User: A methionine on a target helix sits ringed by nanobody side chains. The target is a gamma-glutamylcyclotransferase AIG2-like domain-containing protein from Wenyingzhuangia.

Target: MYKLFTYGTLQDETVQQMLFNKKIKGIPDSIIGFDKKEINLEGNIYPILIKNQKSLEKIKGTCYNLSESDILICDEYEGCEYKRITTKLTSGIKAWVYISSKE

Starting nanobody: QVQLQESGGGLVQAGGSLRLSCAASGSFRMIQVAGWYRQAPGKQRELVAAISRGGRANYANSVKGRFTISRDNAANTVYLQMNSLKPEDTAVYYCNVVVKDDFGFHVLYWGQGTQVTVSS

Co-folded model of the target and the binder:
């Protein structure tokens, strides 16, 4: 089983149903070590995370327990613009998170 | 912006077939996942079928073996082939699409809905 923390559209039940043909129960959690900023792209406001190991800002999201097949579905959904790394959530749980592939 | 154009609905006799189309247009990189939801009067909206960017499909149990979802990536169009239609398939069908926009973000869009009516 894989623990995945997400702060994006993977939390949307509509997206979950399309990806997994089910809704997945998750537990609210957070991460630190990132700055959350908003960028304006063609009139739309988008949140982005910028790695900042000194940041104590809690970025809220949801942690899910996923099967191996489900995490591979998430990999396809996130695409090559993202990569998975492990991190420690503020709850103490070790989980995967998607971050930008560009460093 | 992305716009969804749905077509292919209508009235059909039980046992008949319909093919729904949902064409996405506008500025975006690709469709990440797409699907069809339906809502009958007095009922909650339910997922009918979905298809991933790689073509992996899933279906509601009530439509397995009768409906087939597919996509044409060059046309940015998603199709739902509905065979062996039953009166209980009567509903408004909504296309739902998640795109990766030009900046790499995922954005959800819903179609306006198309009526499917199956007479007994």
């Amino acid at each position: 089983m894989y623990k995945l923390f997400t702060y994006g559209t993977l939390q949307d039940e509509t997206v979950q149903q399309m990806l997994f043909n089910k809704k997945i129960k998750g537990i609210p959690d957070s991460i630190i070590g990132f700055d959350k900023k908003e960028i304006n792209l063609e009139g739309n406001i988008y949140p982005i995370l910028i790695k900042n190991q000194k940041s104590l800002e809690k970025i809220k999201g949801t942690c899910y327990n996923l099967s191996e097949s489900d995490i591979l579905i998430c990999d396809e959904y996130e695409g090559c613009e993202y990569k998975r790394i492990t991190t420690k959530l503020t709850s103490g749980i070790k989980a995967w998170v998607y971050i930008s592939s560009k460093e | 912006q992305v716009q969804l154009q749905e077509s292919g609905g209508g009235l059909v006799q039980a046992g008949g077939s319909l093919r729904l189309s949902c064409a996405a247009s506008g500025s975006f990189r690709m469709i990440q996942v797409a699907g069809w939801y339906r809502q009958a009067p007095g009922k909650q909206r339910e997922l009918v079928a979905a298809i991933s960017r790689g073509g992996r499909a899933n279906y509601a149990n009530s439509v397995k073996g009768r409906f087939t979802i597919s996509r044409d990536n060059a046309a940015n169009t998603v199709y739902l082939q509905m065979n062996s239609l039953k009166p209980e398939d009567t509903a408004v069908y909504y296309c739902n699409v998640v795109v990766k926009d030009d900046f790499g973000f995922h954005v959800l869009y819903w179609g306006q809905g198309t009526q499917v009516t199956v007479s007994s």

How do they meet?

Expert: That residue, target Met18, lies against binder Val33, Tyr37, Leu47, Ala50 and Asn96. The binder's CDR loops also reach the target's Glu76 to Glu81 stretch, and CDR3 covers a strand patch of target Ile39, Leu41, Tyr46 and Ile48. Numbering is sequential along each chain, not an antibody scheme. Every structure and outcome here is a computed view of the interface, not a measurement.

User: Binder Tyr59 in CDR2 grazes target Asn21. Is Y59W a gain, a loss or neutral for binding?

Expert: Neutral, as predicted. Trp59 hydrogen-bonds to Asn21 through its own backbone, which needs no larger ring. The starting design remains the incumbent, the best so far, on which each candidate is built.

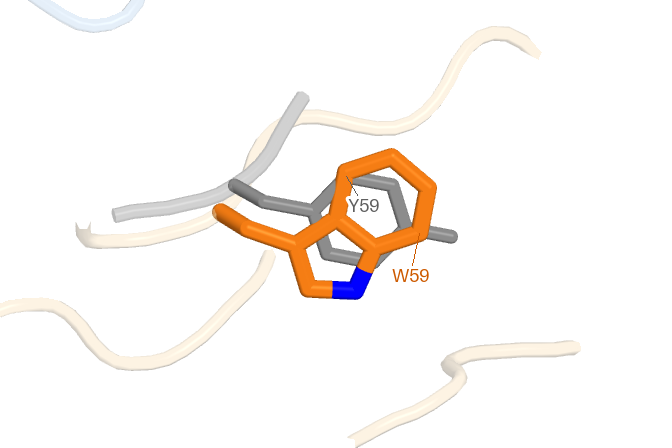
Y59W, old side chain gray and new orange, with no target residue (blue elsewhere) close enough to draw. Each close-up shows one of several predicted models, with close polar atoms joined by dashes; the description keeps to bonds found in a majority of the models.

User: Binder Gly35 in CDR1 just reaches target Met18. True or false: G35S boosts affinity.

Expert: False; predicted affinity falls. Binder Ser35 and Val98 now press against Met18, while Leu47 loses it. Even a small side chain may disturb the methionine's seat.

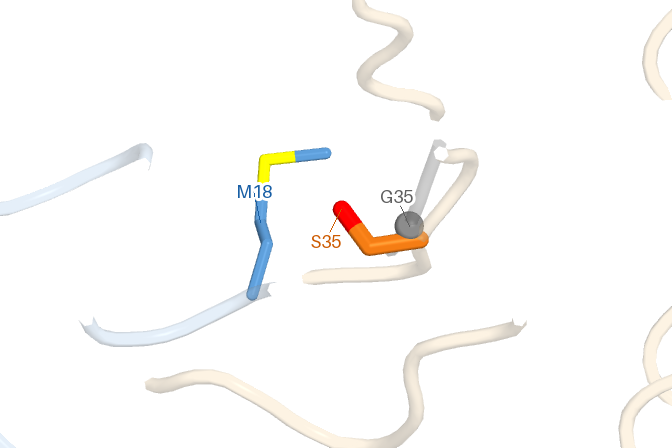
G35S beside target Met18.

User: Binder Asn58 in CDR2 hydrogen-bonds to target Met18's backbone and rests against Asn21. Is binding worse or better with N58R?

Expert: Worse, in the prediction. Arg58 bonds to target Leu19's backbone instead, and binder Arg56 loses its bond there. The longer side chain seems to displace its neighbor.

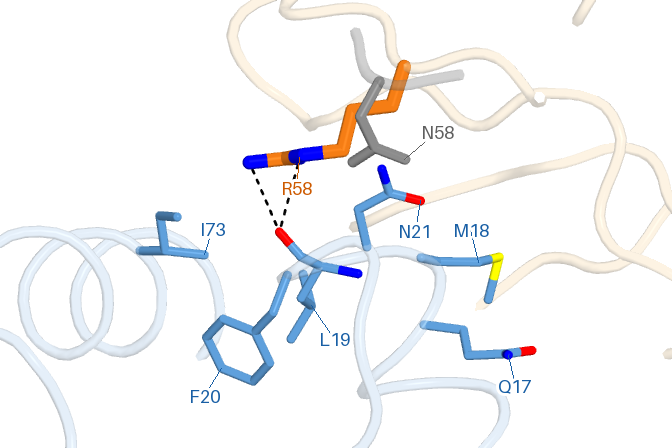
N58R with target Met18, Leu19 and Asn21.

User: Binder Met30 in CDR1 has no consistent target partner. Does M30Y tend to improve or spoil binding?

Expert: It tends to improve predicted binding and joins the incumbent. Tyr30 only brushes target Glu81, and binder Gln32 loses its bond to target Tyr77's backbone, so the contacts don't explain the gain.

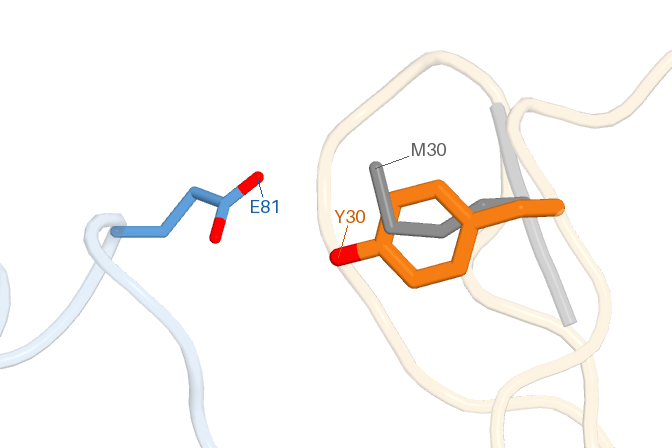
M30Y near target Glu81.

User: Binder Phe105 in CDR3 lies against target Leu41 and Tyr46. Is F105V beneficial, detrimental or neutral?

Expert: Neutral by prediction, so it is not kept. Val105 meets target Tyr46 and Ile48, and binder Val107 picks up Tyr46 as Asp101 loses it. A smaller hydrophobic group apparently suffices.

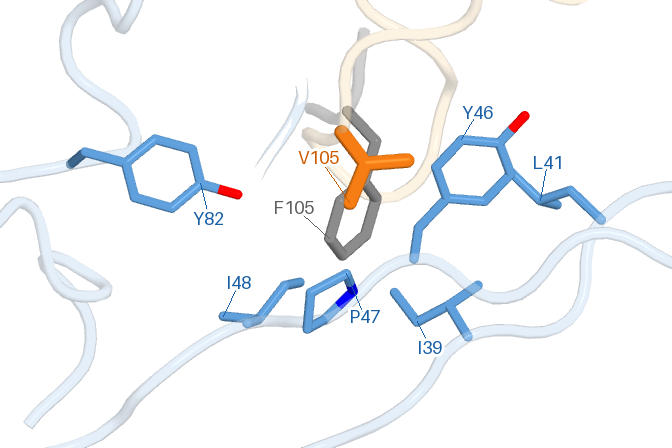
F105V among target Leu41, Tyr46 and Ile48.

User: Binder Ser52 and Arg53 in CDR2 both skim target Glu76. Does S52G with R53Y help or hurt?

Expert: Neither, as modelled, and the incumbent stands. Gly52 makes no lasting contact and Tyr53 still skims Glu76, suggesting that neither original side chain contributes much.

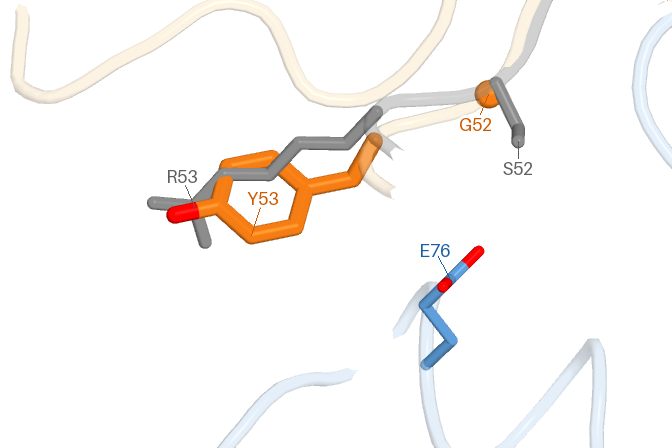
S52G and R53Y near target Glu76.

User: Binder Ala34 in CDR1 has marginal contact with target Met18. Label A34G as gain, loss or neutral.

Expert: Predicted neutral, so alanine stays. Gly34 is equally marginal against Met18; the methyl group probably does little at the interface.

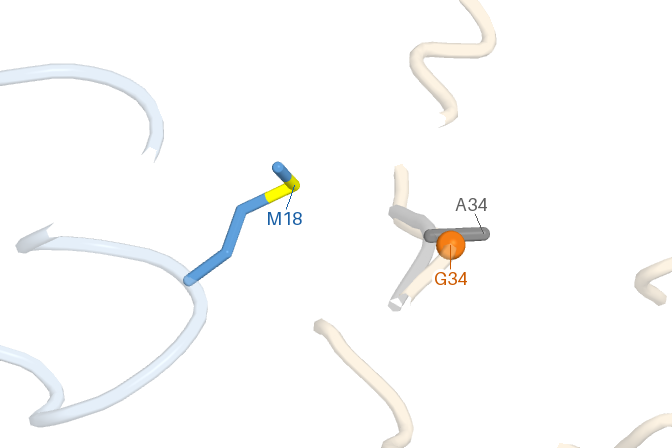
A34G beside target Met18.

User: In CDR3, binder Phe103 contacts target Leu41 and Glu42, and Phe105 contacts target Leu41 and Tyr46. True or false: F103E with F105V raises affinity.

Expert: True, predicted affinity rises, and both substitutions carry forward. Both new residues meet target Ile39, Val105 also covers Tyr46 and Ile48, and binder Tyr30 bonds to target Glu81. Since F105V alone is neutral, F103E appears to make the difference, though it may need the valine. Shedding two rings may let the loop settle better on the strands.

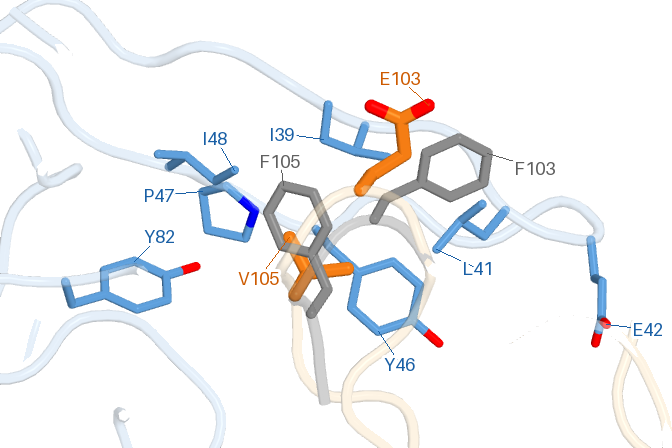
F103E and F105V with target Ile39, Leu41, Glu42, Tyr46 and Ile48.

User: In CDR2, binder Ala50 touches target Met18, and binder Gly54's backbone bonds to target Glu76. Is binding worse or better with A50L plus G54D?

Expert: Far worse in the prediction, which cannot place this candidate reliably. Leucine may crowd Met18, or aspartate may repel Glu76; the pair does not separate these causes.

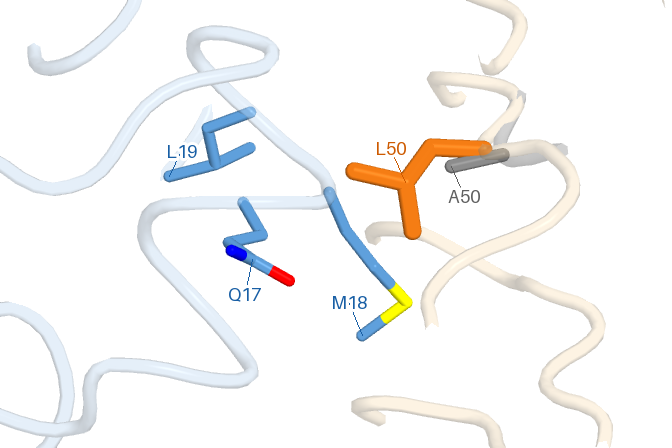
A50L laid onto the earlier design's pose, with target Gln17, Met18 and Leu19.

User: Binder Glu103 rests against target Ile39. Does E103D tend to improve or spoil binding?

Expert: It seems to do neither, as computed, so glutamate stays. Asp103 keeps both the charge and the Ile39 contact, suggesting that length matters little.

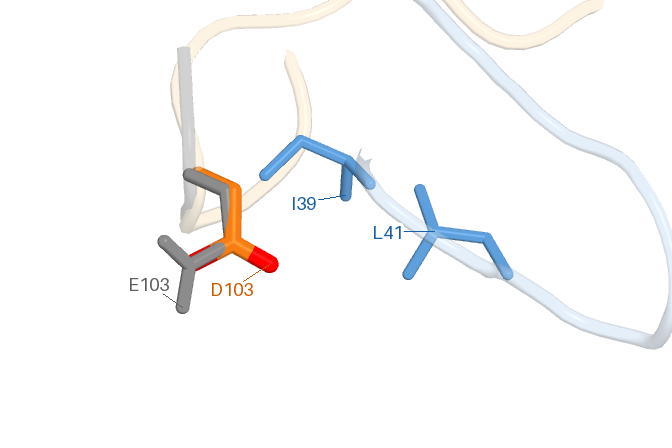
E103D with target Ile39 and Leu41.

User: Binder Arg29 in CDR1 forms a salt bridge with target Glu81. Choose a label for R29H: beneficial, detrimental or neutral.

Expert: Neutral, as modelled, and not adopted. His29 hardly reaches Glu81. The bridge may be dispensable, or offset by gains such as binder Gln1's backbone bond to target Glu42.

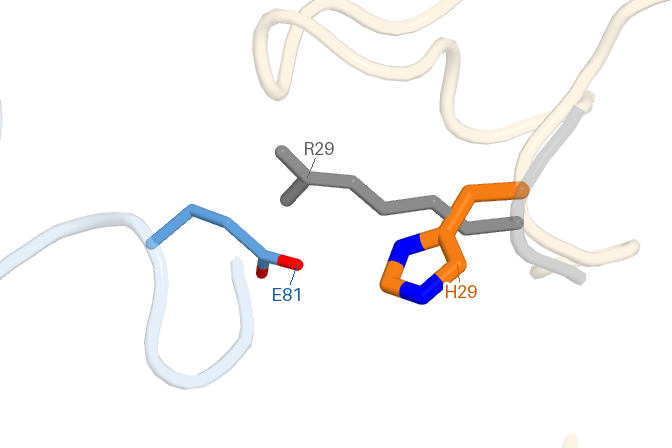
R29H near target Glu81.

User: Binder Asn96 in CDR3 borders target Met18. Does N96D help or hurt?

Expert: Neither is predicted, so asparagine stays. Asp96 still borders Met18, perhaps because shape matters more than charge here.

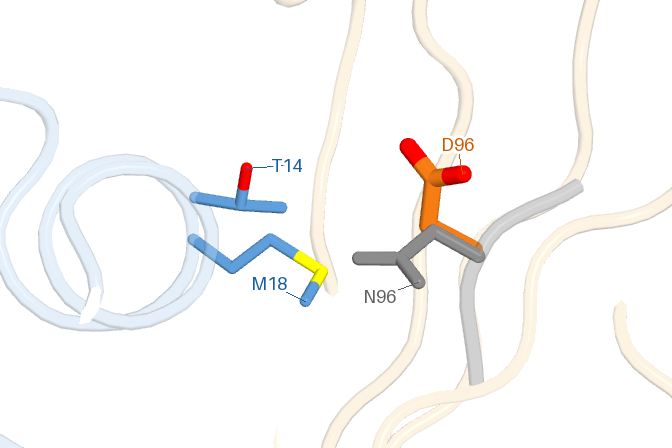
N96D with target Thr14 and Met18.

User: Binder His106 in CDR3 bonds to target Tyr77's backbone and leans on Tyr77 and Glu78. Is H106N a gain, a loss or neutral?

Expert: A predicted gain, giving a new incumbent. Asn106 keeps both Tyr77 interactions and releases Glu78. A compact amide may make the same hydrogen bond with less crowding.

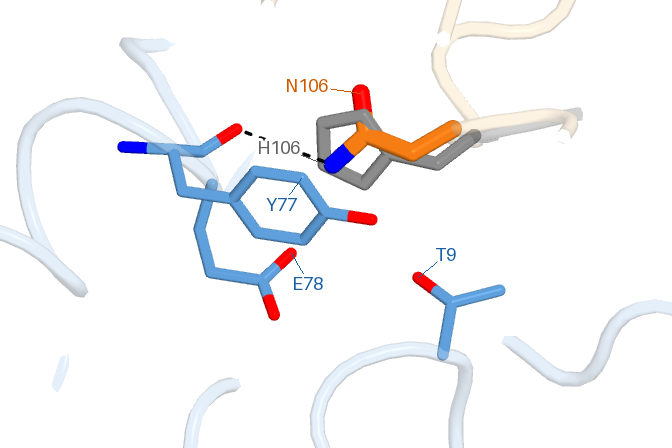
H106N with target Thr9, Tyr77 and Glu78.

User: Binder Asn58 bonds to target Met18's backbone and touches Asn21, while binder Asn106 holds target Tyr77. True or false: N58S with N106W boosts affinity.

Expert: False; predicted affinity drops sharply, and no dependable binding arrangement emerges. Serine may be too short for its bond, or tryptophan too bulky beside Tyr77, but neither can be blamed alone.

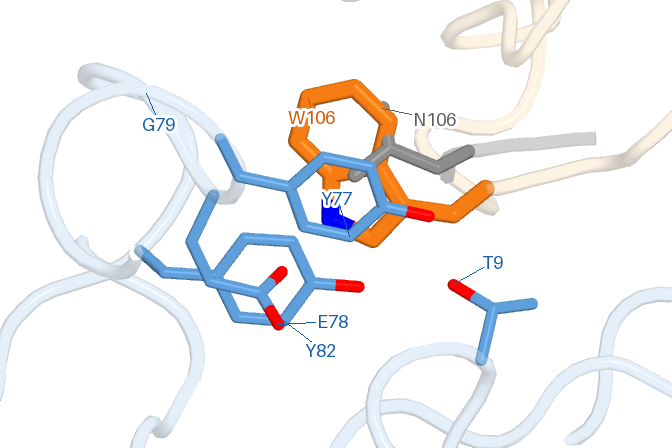
N106W laid onto the earlier design's pose, with target Thr9, Tyr77, Glu78 and Tyr82.

User: Binder Gly35 still lightly contacts target Met18. Is binding worse or better with G35P?

Expert: Much worse, as computed. As with serine, the new residue and binder Val98 meet Met18 while Leu47 loses it. This position probably needs to leave room, and proline may also distort the backbone.

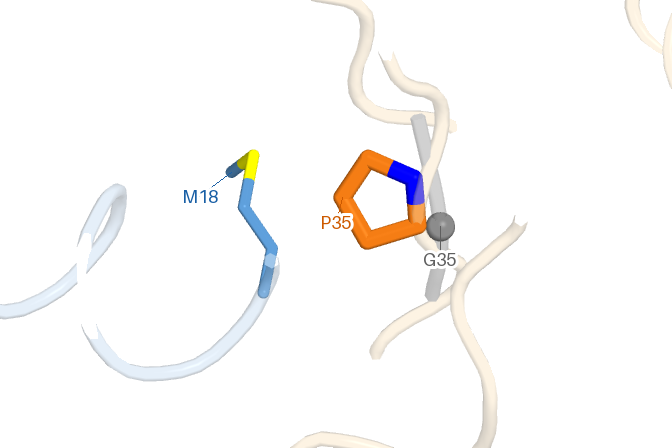
G35P beside target Met18.

User: Binder Ser52 only grazes target Glu76. Does S52N tend to improve or spoil binding?

Expert: It tends to spoil predicted binding. Asn52 bonds to Glu76, but binder Gly54 loses its backbone bond there and Arg56 leaves target Ile73. Given that glycine is tolerated alongside R53Y, added bulk may be shifting CDR2.

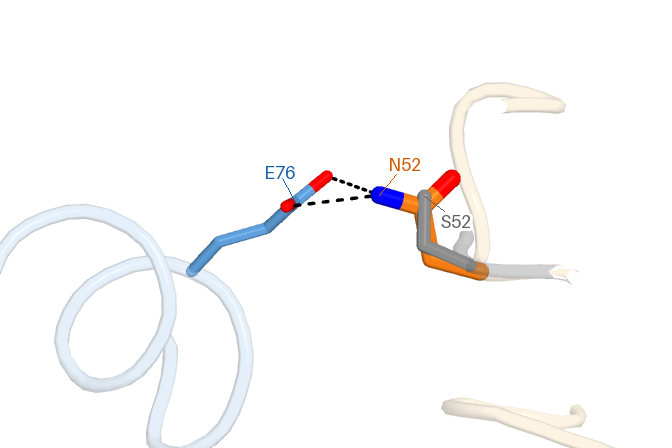
S52N near target Glu76.

User: Binder Asn106 sits against target Tyr77 and bonds to its backbone. Is N106Q beneficial, detrimental or neutral?

Expert: Strongly detrimental in the prediction. Gln106 keeps both interactions and adds a bond to target Glu78, so the contacts don't account for the drop. Its longer, more flexible chain might fit less comfortably than asparagine or histidine.

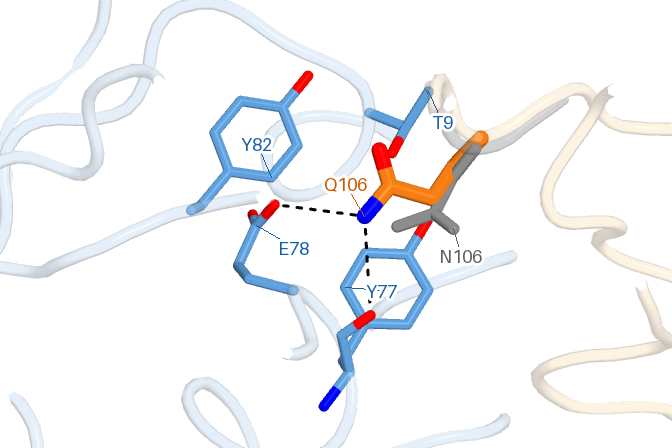
N106Q with target Thr9, Tyr77, Glu78 and Tyr82.

User: Binder Asp101 in CDR3 lies against target Leu41. Does D101T help or hurt?

Expert: It helps, as modelled, and is kept. Thr101 retains Leu41, and binder Tyr37 regains target Met18. An uncharged side chain with a methyl group plausibly suits leucine better than a carboxylate does.

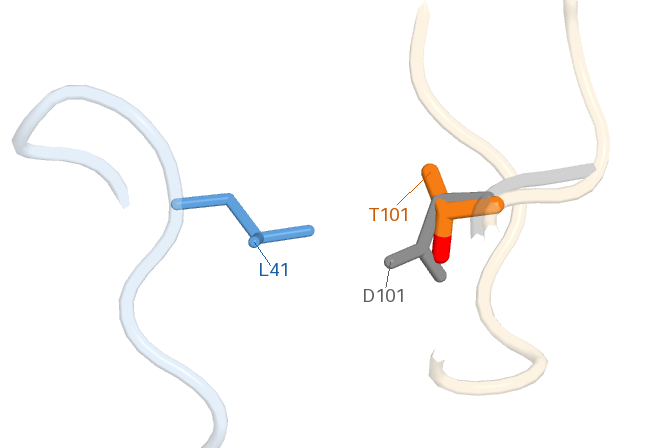
D101T beside target Leu41.

User: Which design is best overall?

Expert: The one carrying M30Y, D101T, F103E, F105V and H106N. Its predicted binding is far better than the start's, with a confidently modelled interface.

Final nanobody: QVQLQESGGGLVQAGGSLRLSCAASGSFRYIQVAGWYRQAPGKQRELVAAISRGGRANYANSVKGRFTISRDNAANTVYLQMNSLKPEDTAVYYCNVVVKTDEGVNVLYWGQGTQVTVSS

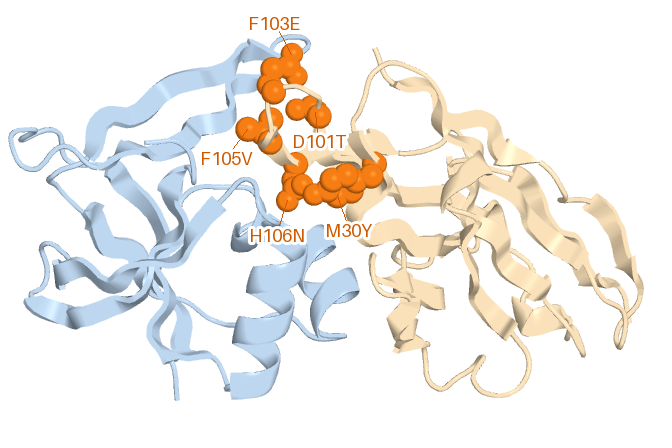
The final complex, target pale blue and binder pale orange, with side chains that differ from the start as orange spheres.

User: What does this target want from a binder?

Expert: The predictions favor a largely hydrophobic seat for target Met18, built from binder Val33, Tyr37, Leu47, Ala50 and Asn96, with glycine at 35. They favor asparagines at binder 58 and 106, bonding to the backbones of target Met18 and Tyr77, and a small residue at 52, with Gly54's backbone holding target Glu76.

Against the strand patch, the favored binder combination is threonine at 101, either acidic residue at 103 and valine at 105. Near target Glu81, tyrosine is preferred to methionine at binder 30 and Lys100 supplies a salt bridge, while Arg29's bridge appears replaceable.

They disfavor serine or proline at binder 35, asparagine at 52, arginine at 58, glutamine at 106, and the pairs A50L with G54D and N58S with N106W. On this surface, a modelled fit that preserves the backbone hydrogen bonds seems to count for more than a longer side chain reaching for an extra one.